Antibody design against an integrase

Our target is an integrase, possibly just one domain of it. The site is a largely helical surface, bordered by a strand and loops, and our binder is an antibody Fv.

The target: MGKVVTFRTTARRDESWAVVAFTGRGTRIASIYPTRAAAEADCEWRNRQVAAYRNFLERNEIAIPRHTIRPYRRADLPRAWRPLPALGFLHGQC

The starting heavy and light chains: VH: EVQLQQSGAELVRPGASVKLSCTASGFTFTSYPMHWVKQRPEQGLEWIGRIFALVGDTRYAPKFQDKATITADTSSNTAYLQLSSLTSEDTAVYYCTRDIYTPLITLDYWGQGTTLTVSS VL: DIQMTQTTSSLSASLGDRVTISCRASQDISGFLNWYQQKPDGTVKLLIYYASDLESGVPSRFSGSGSGTDYSLTISNLEQEDIATYFCQQGLKDSLTFGGGTKLEIK

Predicted complex (target, then binder):
């Protein structure tokens, strides 16, 4: 059986909830929220944007991002970090 | 870095049309919706509409549905706002601005504004 | 449409003061609220997104708070460069509306 890699389902006191974007090229923090419910809503919204433009992404051989949530310390974000656009991985094509 | 360079001030007569431009640099133009916002003297900011240049998808505030046409040219990274049948109520500063494309519509970079004066 | 109300259109304060600018939505916007600064020369910058998150490069003397229908922008230790008009904006769904603005002057 292959390993299953999962994120924790509970946040520590100094943690928020991050939306994590996955592509074949790596992972990035797309957004961060104080509550799990807000992160879940953002995550679902981002996956809907990907679904809406799936045919374009596939025709142009752009990696299809997936999104999930995890606990994450806001203090661990890079100083210049900013939320990613829903199709932010198109940026890497240029 | 990220820049939105808008076209220069316009002085036009009532009844004419005008096309304002906003040229983007420092980011992938097709990854971010572009919005237009109107500001009249002593009035607040009004959202006109936006374009997602990747597919040409547009949306307009109802007030501007018959006044404004938003287009984009991805080869020049330029968004346009065309205003028709101009009246004195169209005298304003017009901003283009970038949407970060997150669930909360958030306008993170703004052009310098273009002043339009409609005068007889 | 969601109406955004900033009841204070103009505000005078002294350097070093703490000022609070209020914004009220006509319905619950669940923190889908941004704050913008417009300088006298017309330059517009994002300050705060999602009610309380500070945009990169914005001084920490700016802070945002609120939930539901009631939101506030607070500027602590007021500086000369803070002379501006401040706008709130809701971004729920496909529509945007702005508050009428609060012009901040230094006396």
């Amino acid at each position: 059986m292959g390993k299953v890699v999962t994120f924790r389902t509970t946040a520590r006191r100094d943690e928020s909830w991050a939306v994590v974007a996955f592509t074949g090229r790596g992972t990035r923090i797309a957004s961060i929220y104080p509550t799990r419910a807000a992160a879940e809503a953002d995550c679902e919204w981002r996956n809907r944007q990907v679904a809406a433009y799936r045919n374009f992404l596939e025709r142009n051989e752009i990696a299809i991002p997936r999104h999930t949530i995890r606990p994450y310390r806001r203090a661990d974000l890079p100083r210049a970090w900013r939320p990613l656009p829903a199709l932010g991985f198109l940026h890497g094509q240029c | 870095e990220v820049q939105l360079q808008q076209s220069g001030a316009e002085l036009v007569r009532p009844g004419a049309s005008v096309k304002l431009s906003c040229t983007a640099s420092g980011f992938t133009f097709t990854s971010y919706p572009m919005h237009w916002v109107k500001q009249r003297p002593e009035q607040g900011l009004e959202w006109i509409g936006r374009i997602f240049a990747l597919v040409g998808d547009t949306r307009y505030a109802p007030k501007f549905q018959d006044k404004a046409t938003i287009t984009a040219d991805t080869s020049s990274n330029t968004a346009y706002l065309q205003l028709s049948s101009l009246t004195s109520e169209d005298t304003a500063v017009y901003y283009c601005t970038r949407d970060i494309y997150t669930p909360l519509i958030t306008l993170d970079y703004w052009g310098q504004g273009t002043t339009l004066t409609v005068s007889s | 449409d969601i109406q955004m109300t900033q009841t204070t259109s103009s505000l005078s304060a002294s350097l070093g003061d703490r000022v609070t600018i209020s914004c009220r939505a006509s319905q619950d916007i669940s923190g889908f609220l941004n704050w913008y600064q417009q300088k006298p020369d017309g330059t517009v910058k994002l300050l705060i997104y999602y009610a309380s998150d500070l945009e990169s490069g914005v001084p920490s003397r700016f802070s945002g708070s609120g939930s539901g229908t009631d939101y506030s922008l607070t500027i602590s230790n007021l500086e000369q460069e803070d002379i501006a008009t401040y706008f709130c904006q809701q971004g729920l769904k496909d529509s945007l509306t702005f508050g009428g603005g609060t012009k901040l002057e230094i006396k």

Numbering runs sequentially along each chain, and antibody residues are labelled heavy or light. Every structure and outcome here comes from computation, not from an assay. Each round is compared with the reference, the best design so far.

1. With heavy L54I, the binder is predicted to be on par with the reference. In CDR-H2, leucine lies against target F56 and L90, while isoleucine keeps only F56. The change in branching seems tolerable, but we keep leucine.

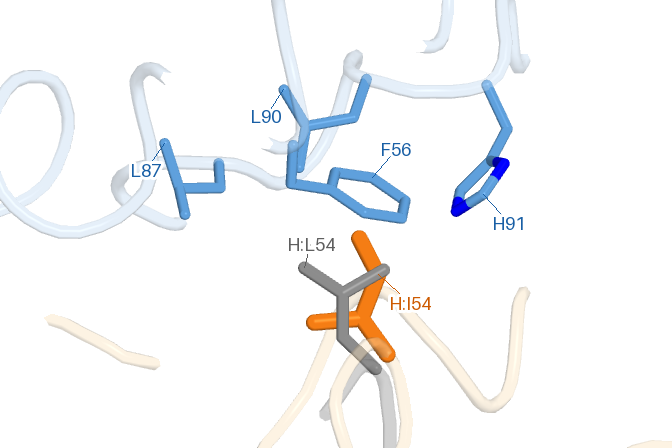
Heavy L54I near target F56, L87, L90 and H91, with the old side chain gray, the new one orange and the target blue. Throughout, dashed lines are the polar contacts of just the one model drawn; the description keeps to bonds found in a majority of the models.

2. If you make heavy I105Y, predicted binding stays put. This CDR-H3 isoleucine has no lasting contact, and tyrosine only grazes target W45, perhaps too lightly to matter. The reference stands.

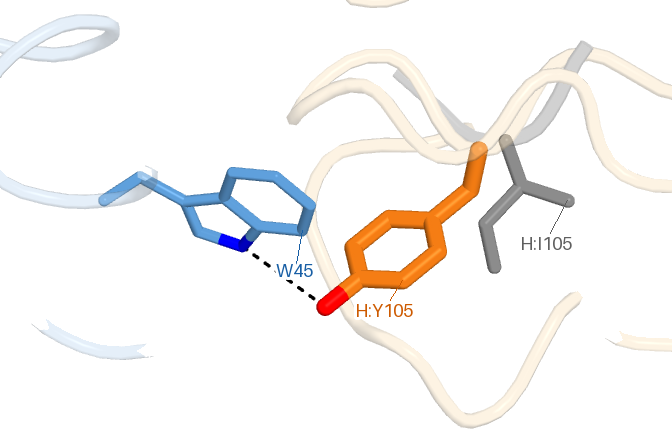
Heavy I105Y beside target W45.

3. Heavy V55P/L104P is a large predicted impairment. Heavy 55 meets target Y53 either way, and heavy 104 stays clear of the target. Heavy T102 and P103 even gain contacts, so the interface doesn't explain the loss. Proline restricts the backbone and might distort either loop, but we cannot separate the replacements. We drop both.

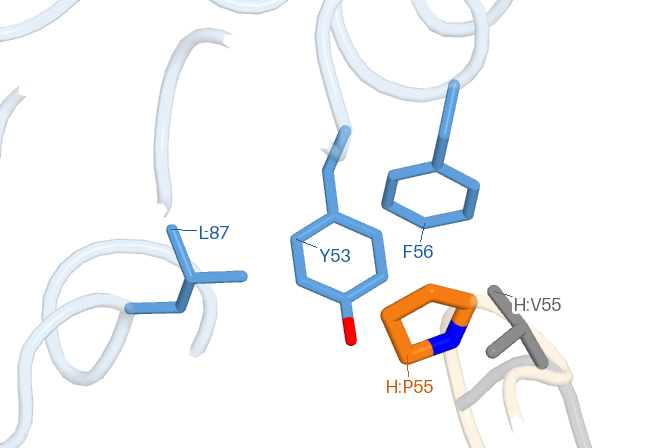
Heavy V55P near target Y53, F56 and L87.

4. We try heavy S31T, and binding drops, per the model. In CDR-H1, serine brushes target P85, L87, L90 and H91, and threonine brushes all but P85. Such faint contacts offer no clear explanation. Serine stays.

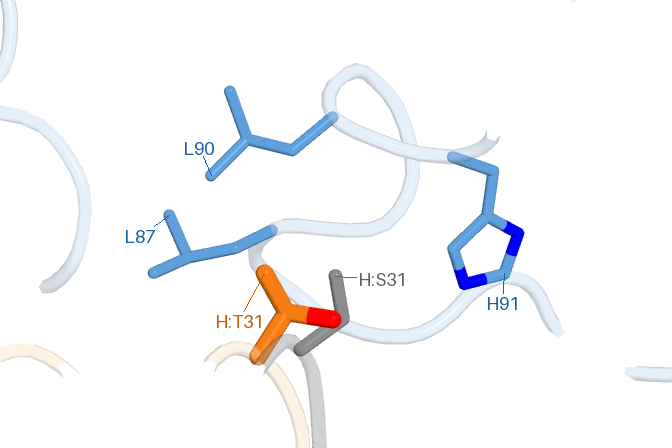
Heavy S31T near target L87, L90 and H91.

5. With heavy P103L/L104P, the binder is predicted to be tighter, and this becomes our reference. Leucine keeps the old proline's packing against target D42 and W45 and adds a backbone hydrogen bond to target Y33. Heavy 104 still makes no stable contact.

The pose shifts: light F32 settles against target Y33 and A38, and heavy D57 against target Y53. Salt bridges from heavy D108 to target R82 and from light D53 to target R74 disappear. Moving the proline may reshape CDR-H3, though the credit belongs to the pair.

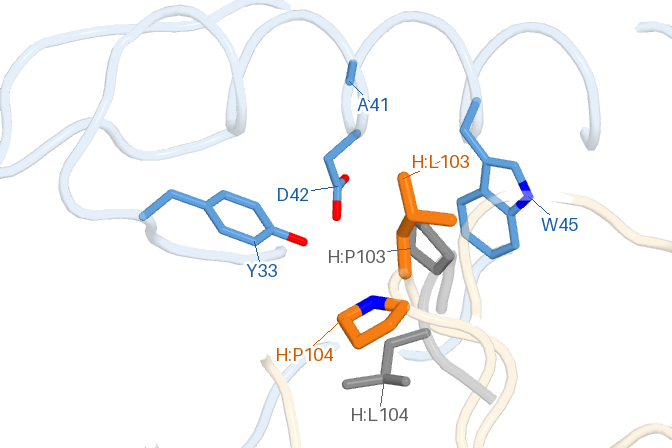
Heavy P103L/L104P with target Y33, A41, D42 and W45.

6. If you make light F32K, predicted binding goes down sharply. The CDR-L1 phenylalanine covers target Y33, A38 and A41, whereas lysine finds no steady partner, and light Y50 loses target P34. A flexible, charged side chain presumably suits this nonpolar patch poorly. New salt bridges from heavy D108 and light E55 to target R82 do not compensate, so we keep phenylalanine.

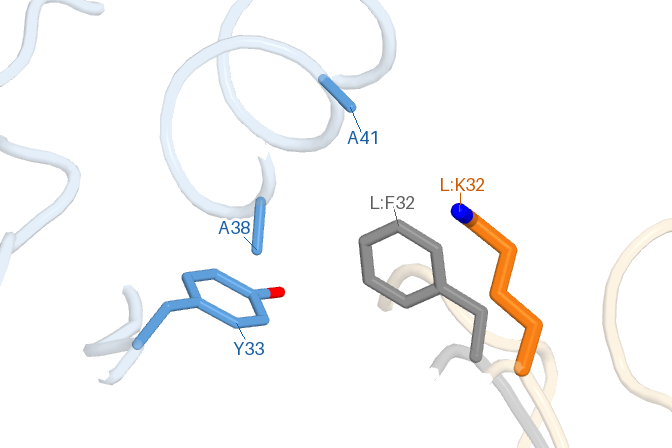
Light F32K near target Y33, A38 and A41.

7. Heavy L103N/D108Y is a large predicted impairment. Asparagine retains leucine's contacts and adds a hydrogen bond to target D42, while heavy 108 sits off the target before and after. The contacts don't account for this. Burying a polar amide could be costly, but so could altering the base of CDR-H3. Neither replacement is kept.

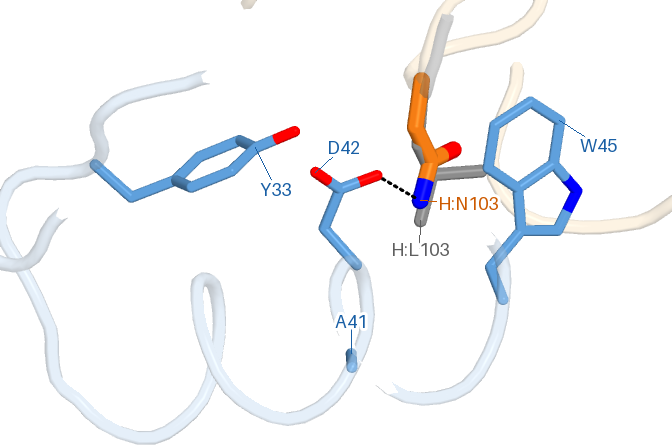
Heavy L103N with target Y33, A41, D42 and W45.

8. We try heavy I105Y again, and binding rises, per the model, giving a new reference. Where isoleucine had no regular contact, tyrosine now rests against target W45. The pose shifts, bringing heavy P104 against target D42 and W45, and heavy T102 gains a backbone hydrogen bond to target R46. Heavy Y32 and Y101 leave target P85, and heavy L103 loses its bond to target Y33.

Why the difference from round 2? Plausibly, the loop inherited from round 5 lets the two aromatic rings meet.

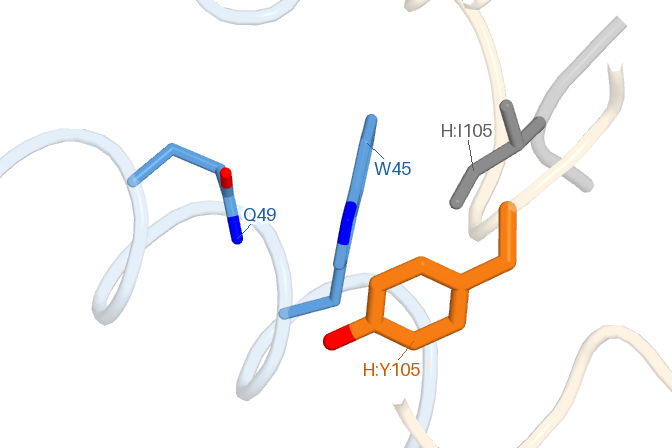
Heavy I105Y near target W45 and Q49.

9. With heavy P104S, the binder is predicted to be far looser. Proline's contacts with target D42 and W45 vanish, the pose moves, and heavy T102 loses its bond to target R46. Heavy R98 also comes close to target R82, a like charge. In this background, proline probably both shapes the loop and supplies a packing surface. It stays.

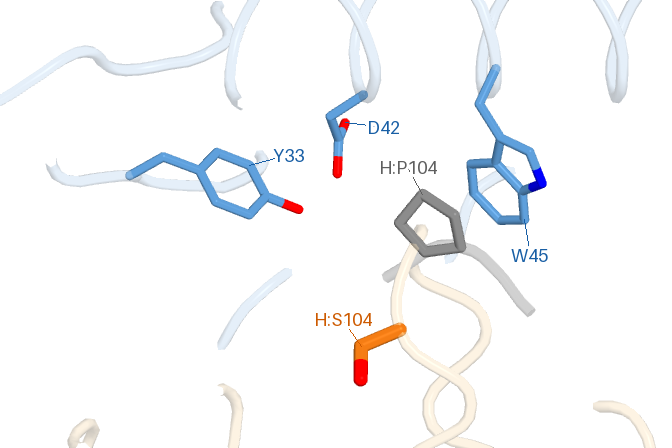
Heavy P104S near target Y33, D42 and W45.

10. If you make heavy T102Y/P104W, predicted binding falls steeply. In the reference, threonine bonds to target R46 and nestles against target P83 and P85, while proline meets target D42 and W45. The variant cannot be placed reliably, so its contacts are unknown. Crowding or the missing proline could be responsible, and we discard both replacements.

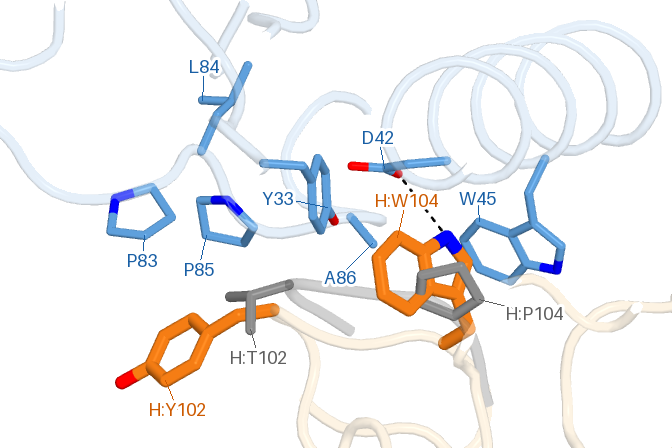
Heavy T102Y/P104W with target Y33, D42, W45 and P83 through A86.

11. Light Y50M is a predicted wash. This CDR-L2 tyrosine spans target Y33, P34 and A38, and methionine retains only Y33. Heavy P104 loses target D42, but heavy L103 picks up target Y33 and heavy R50 hydrogen-bonds to target Y53. These changes may offset one another. We keep tyrosine.

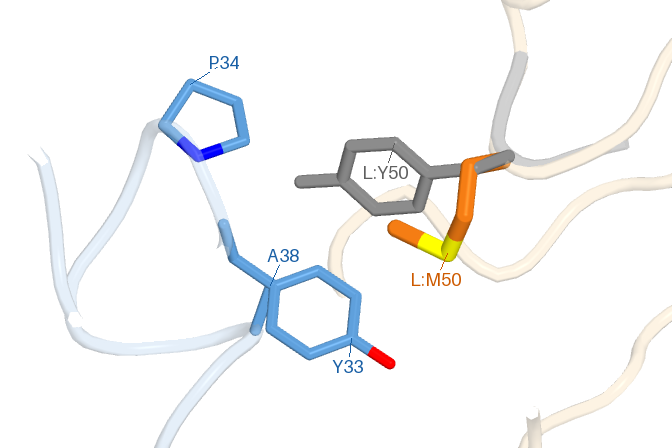
Light Y50M near target Y33, P34 and A38.

12. We try heavy S31T once more, and binding holds steady, per the model. Serine has no persistent contact here, whereas threonine touches and hydrogen-bonds to target H91. Meanwhile, light Y50 loses target A38. The cost seen in round 4 apparently depends on context, but with no gain, serine remains.

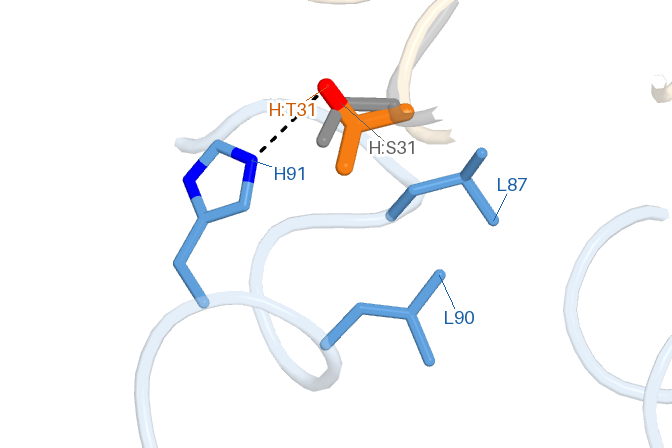
Heavy S31T beside target L87, L90 and H91.

13. With heavy V55F, the binder is predicted to be tighter, and we adopt it as the reference. Valine touches target Y53 and F56, and phenylalanine keeps both while reaching target L87. Heavy S31 also gains target L90, and heavy L54 gains target F89. The larger ring probably fills this aromatic, hydrophobic patch more completely.

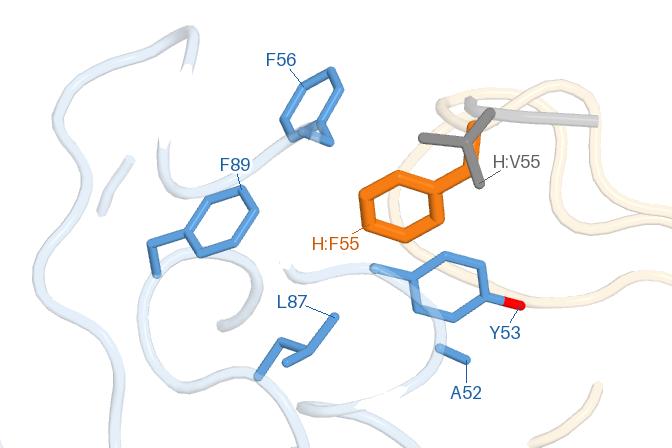
Heavy V55F among target A52, Y53, F56, L87 and F89.

14. If you make light F32W, predicted binding goes down sharply. Phenylalanine sits against target Y33, A38 and A41, but tryptophan yields no trustworthy pose. Taken with lysine, this suggests the patch needs both nonpolar character and a particular size. Phenylalanine stays.

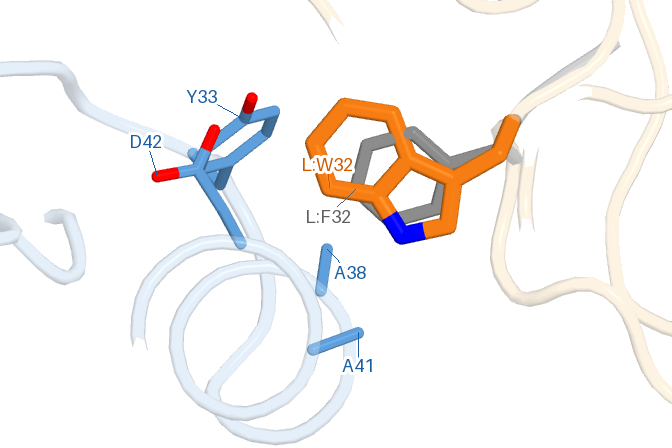
Light F32W laid onto the earlier design's pose, near target Y33, A38, A41 and D42.

15. Light Y50F is a predicted wash. Both rings contact target Y33, P34 and A38, and light S30 now leans on target A37. As with methionine, the hydroxyl appears dispensable. The reference is unchanged.

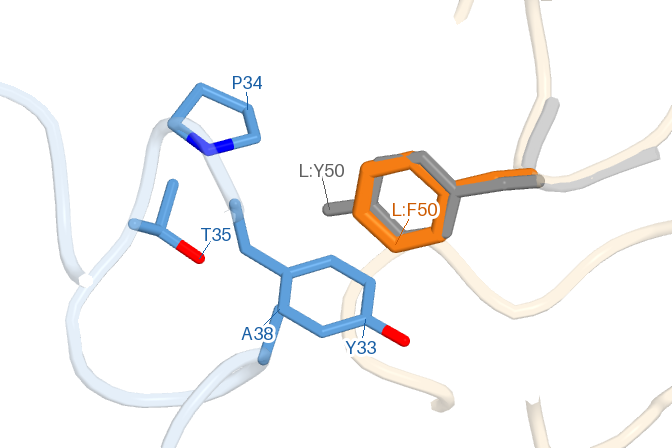
Light Y50F near target Y33, P34, T35 and A38.

16. We try light S30R, and binding holds level, per the model. The CDR-L1 serine skims target A37 and A38, while arginine lies against A37 and hydrogen-bonds to its backbone. That bond may merely replace one to water. We retain serine.

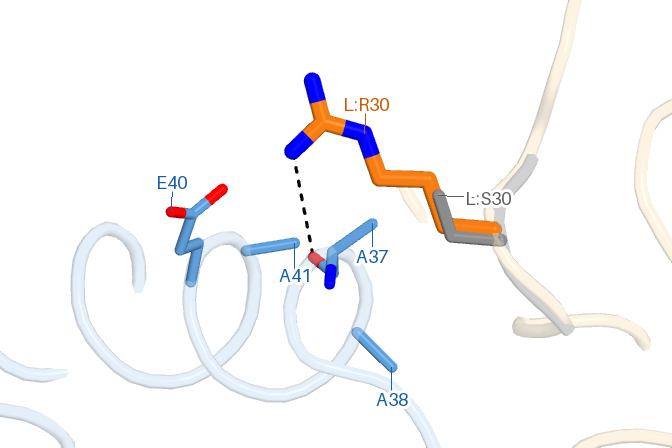
Light S30R near target A37, A38, E40 and A41.

Our best design is therefore the one from round 13, carrying heavy V55F/P103L/L104P/I105Y. It is predicted to bind far better than the start, with a confidently modelled interface.

Its sequence: VH: EVQLQQSGAELVRPGASVKLSCTASGFTFTSYPMHWVKQRPEQGLEWIGRIFALFGDTRYAPKFQDKATITADTSSNTAYLQLSSLTSEDTAVYYCTRDIYTLPYTLDYWGQGTTLTVSS VL: DIQMTQTTSSLSASLGDRVTISCRASQDISGFLNWYQQKPDGTVKLLIYYASDLESGVPSRFSGSGSGTDYSLTISNLEQEDIATYFCQQGLKDSLTFGGGTKLEIK

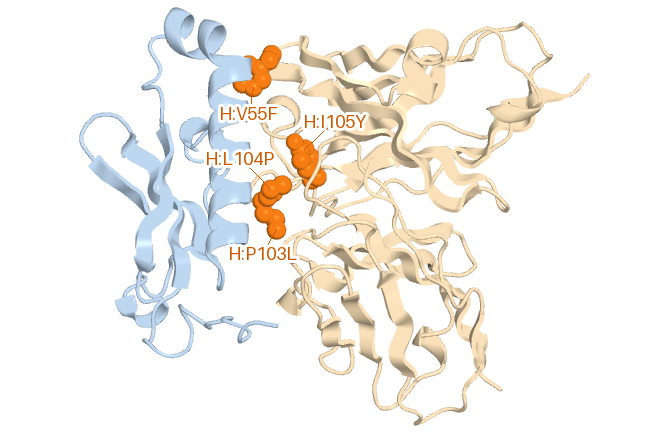
The final complex, with the target pale blue, the binder pale orange and side chains that differ from the start as orange spheres.

So what does this target want? The predictions favor close, largely nonpolar packing in three places. Against target Y53, F56 and L87, they favor phenylalanine at heavy 55, with leucine or isoleucine beside it at heavy 54. Around target D42 and W45, they favor proline at heavy 104 and tyrosine at heavy 105, in the loop that carries heavy L103. Against target Y33, A38 and A41, they favor phenylalanine at light 32, while light 50 accepts tyrosine, phenylalanine or methionine.

Hydrogen bonds complete the modelled interface: heavy Y101 to target Q49 and A86, heavy T102 to target R46, and heavy R50 and D57 to target Y53. Of these positions, only heavy 102 is varied, and never alone.

The predictions argue against lysine or tryptophan at light 32, against giving up heavy P104 in the final loop, and against the pairs heavy V55P/L104P, L103N/D108Y and T102Y/P104W. Extra hydrogen bonds at the rim bring no predicted gain, and salt bridges to target R82 do not make up for lost packing.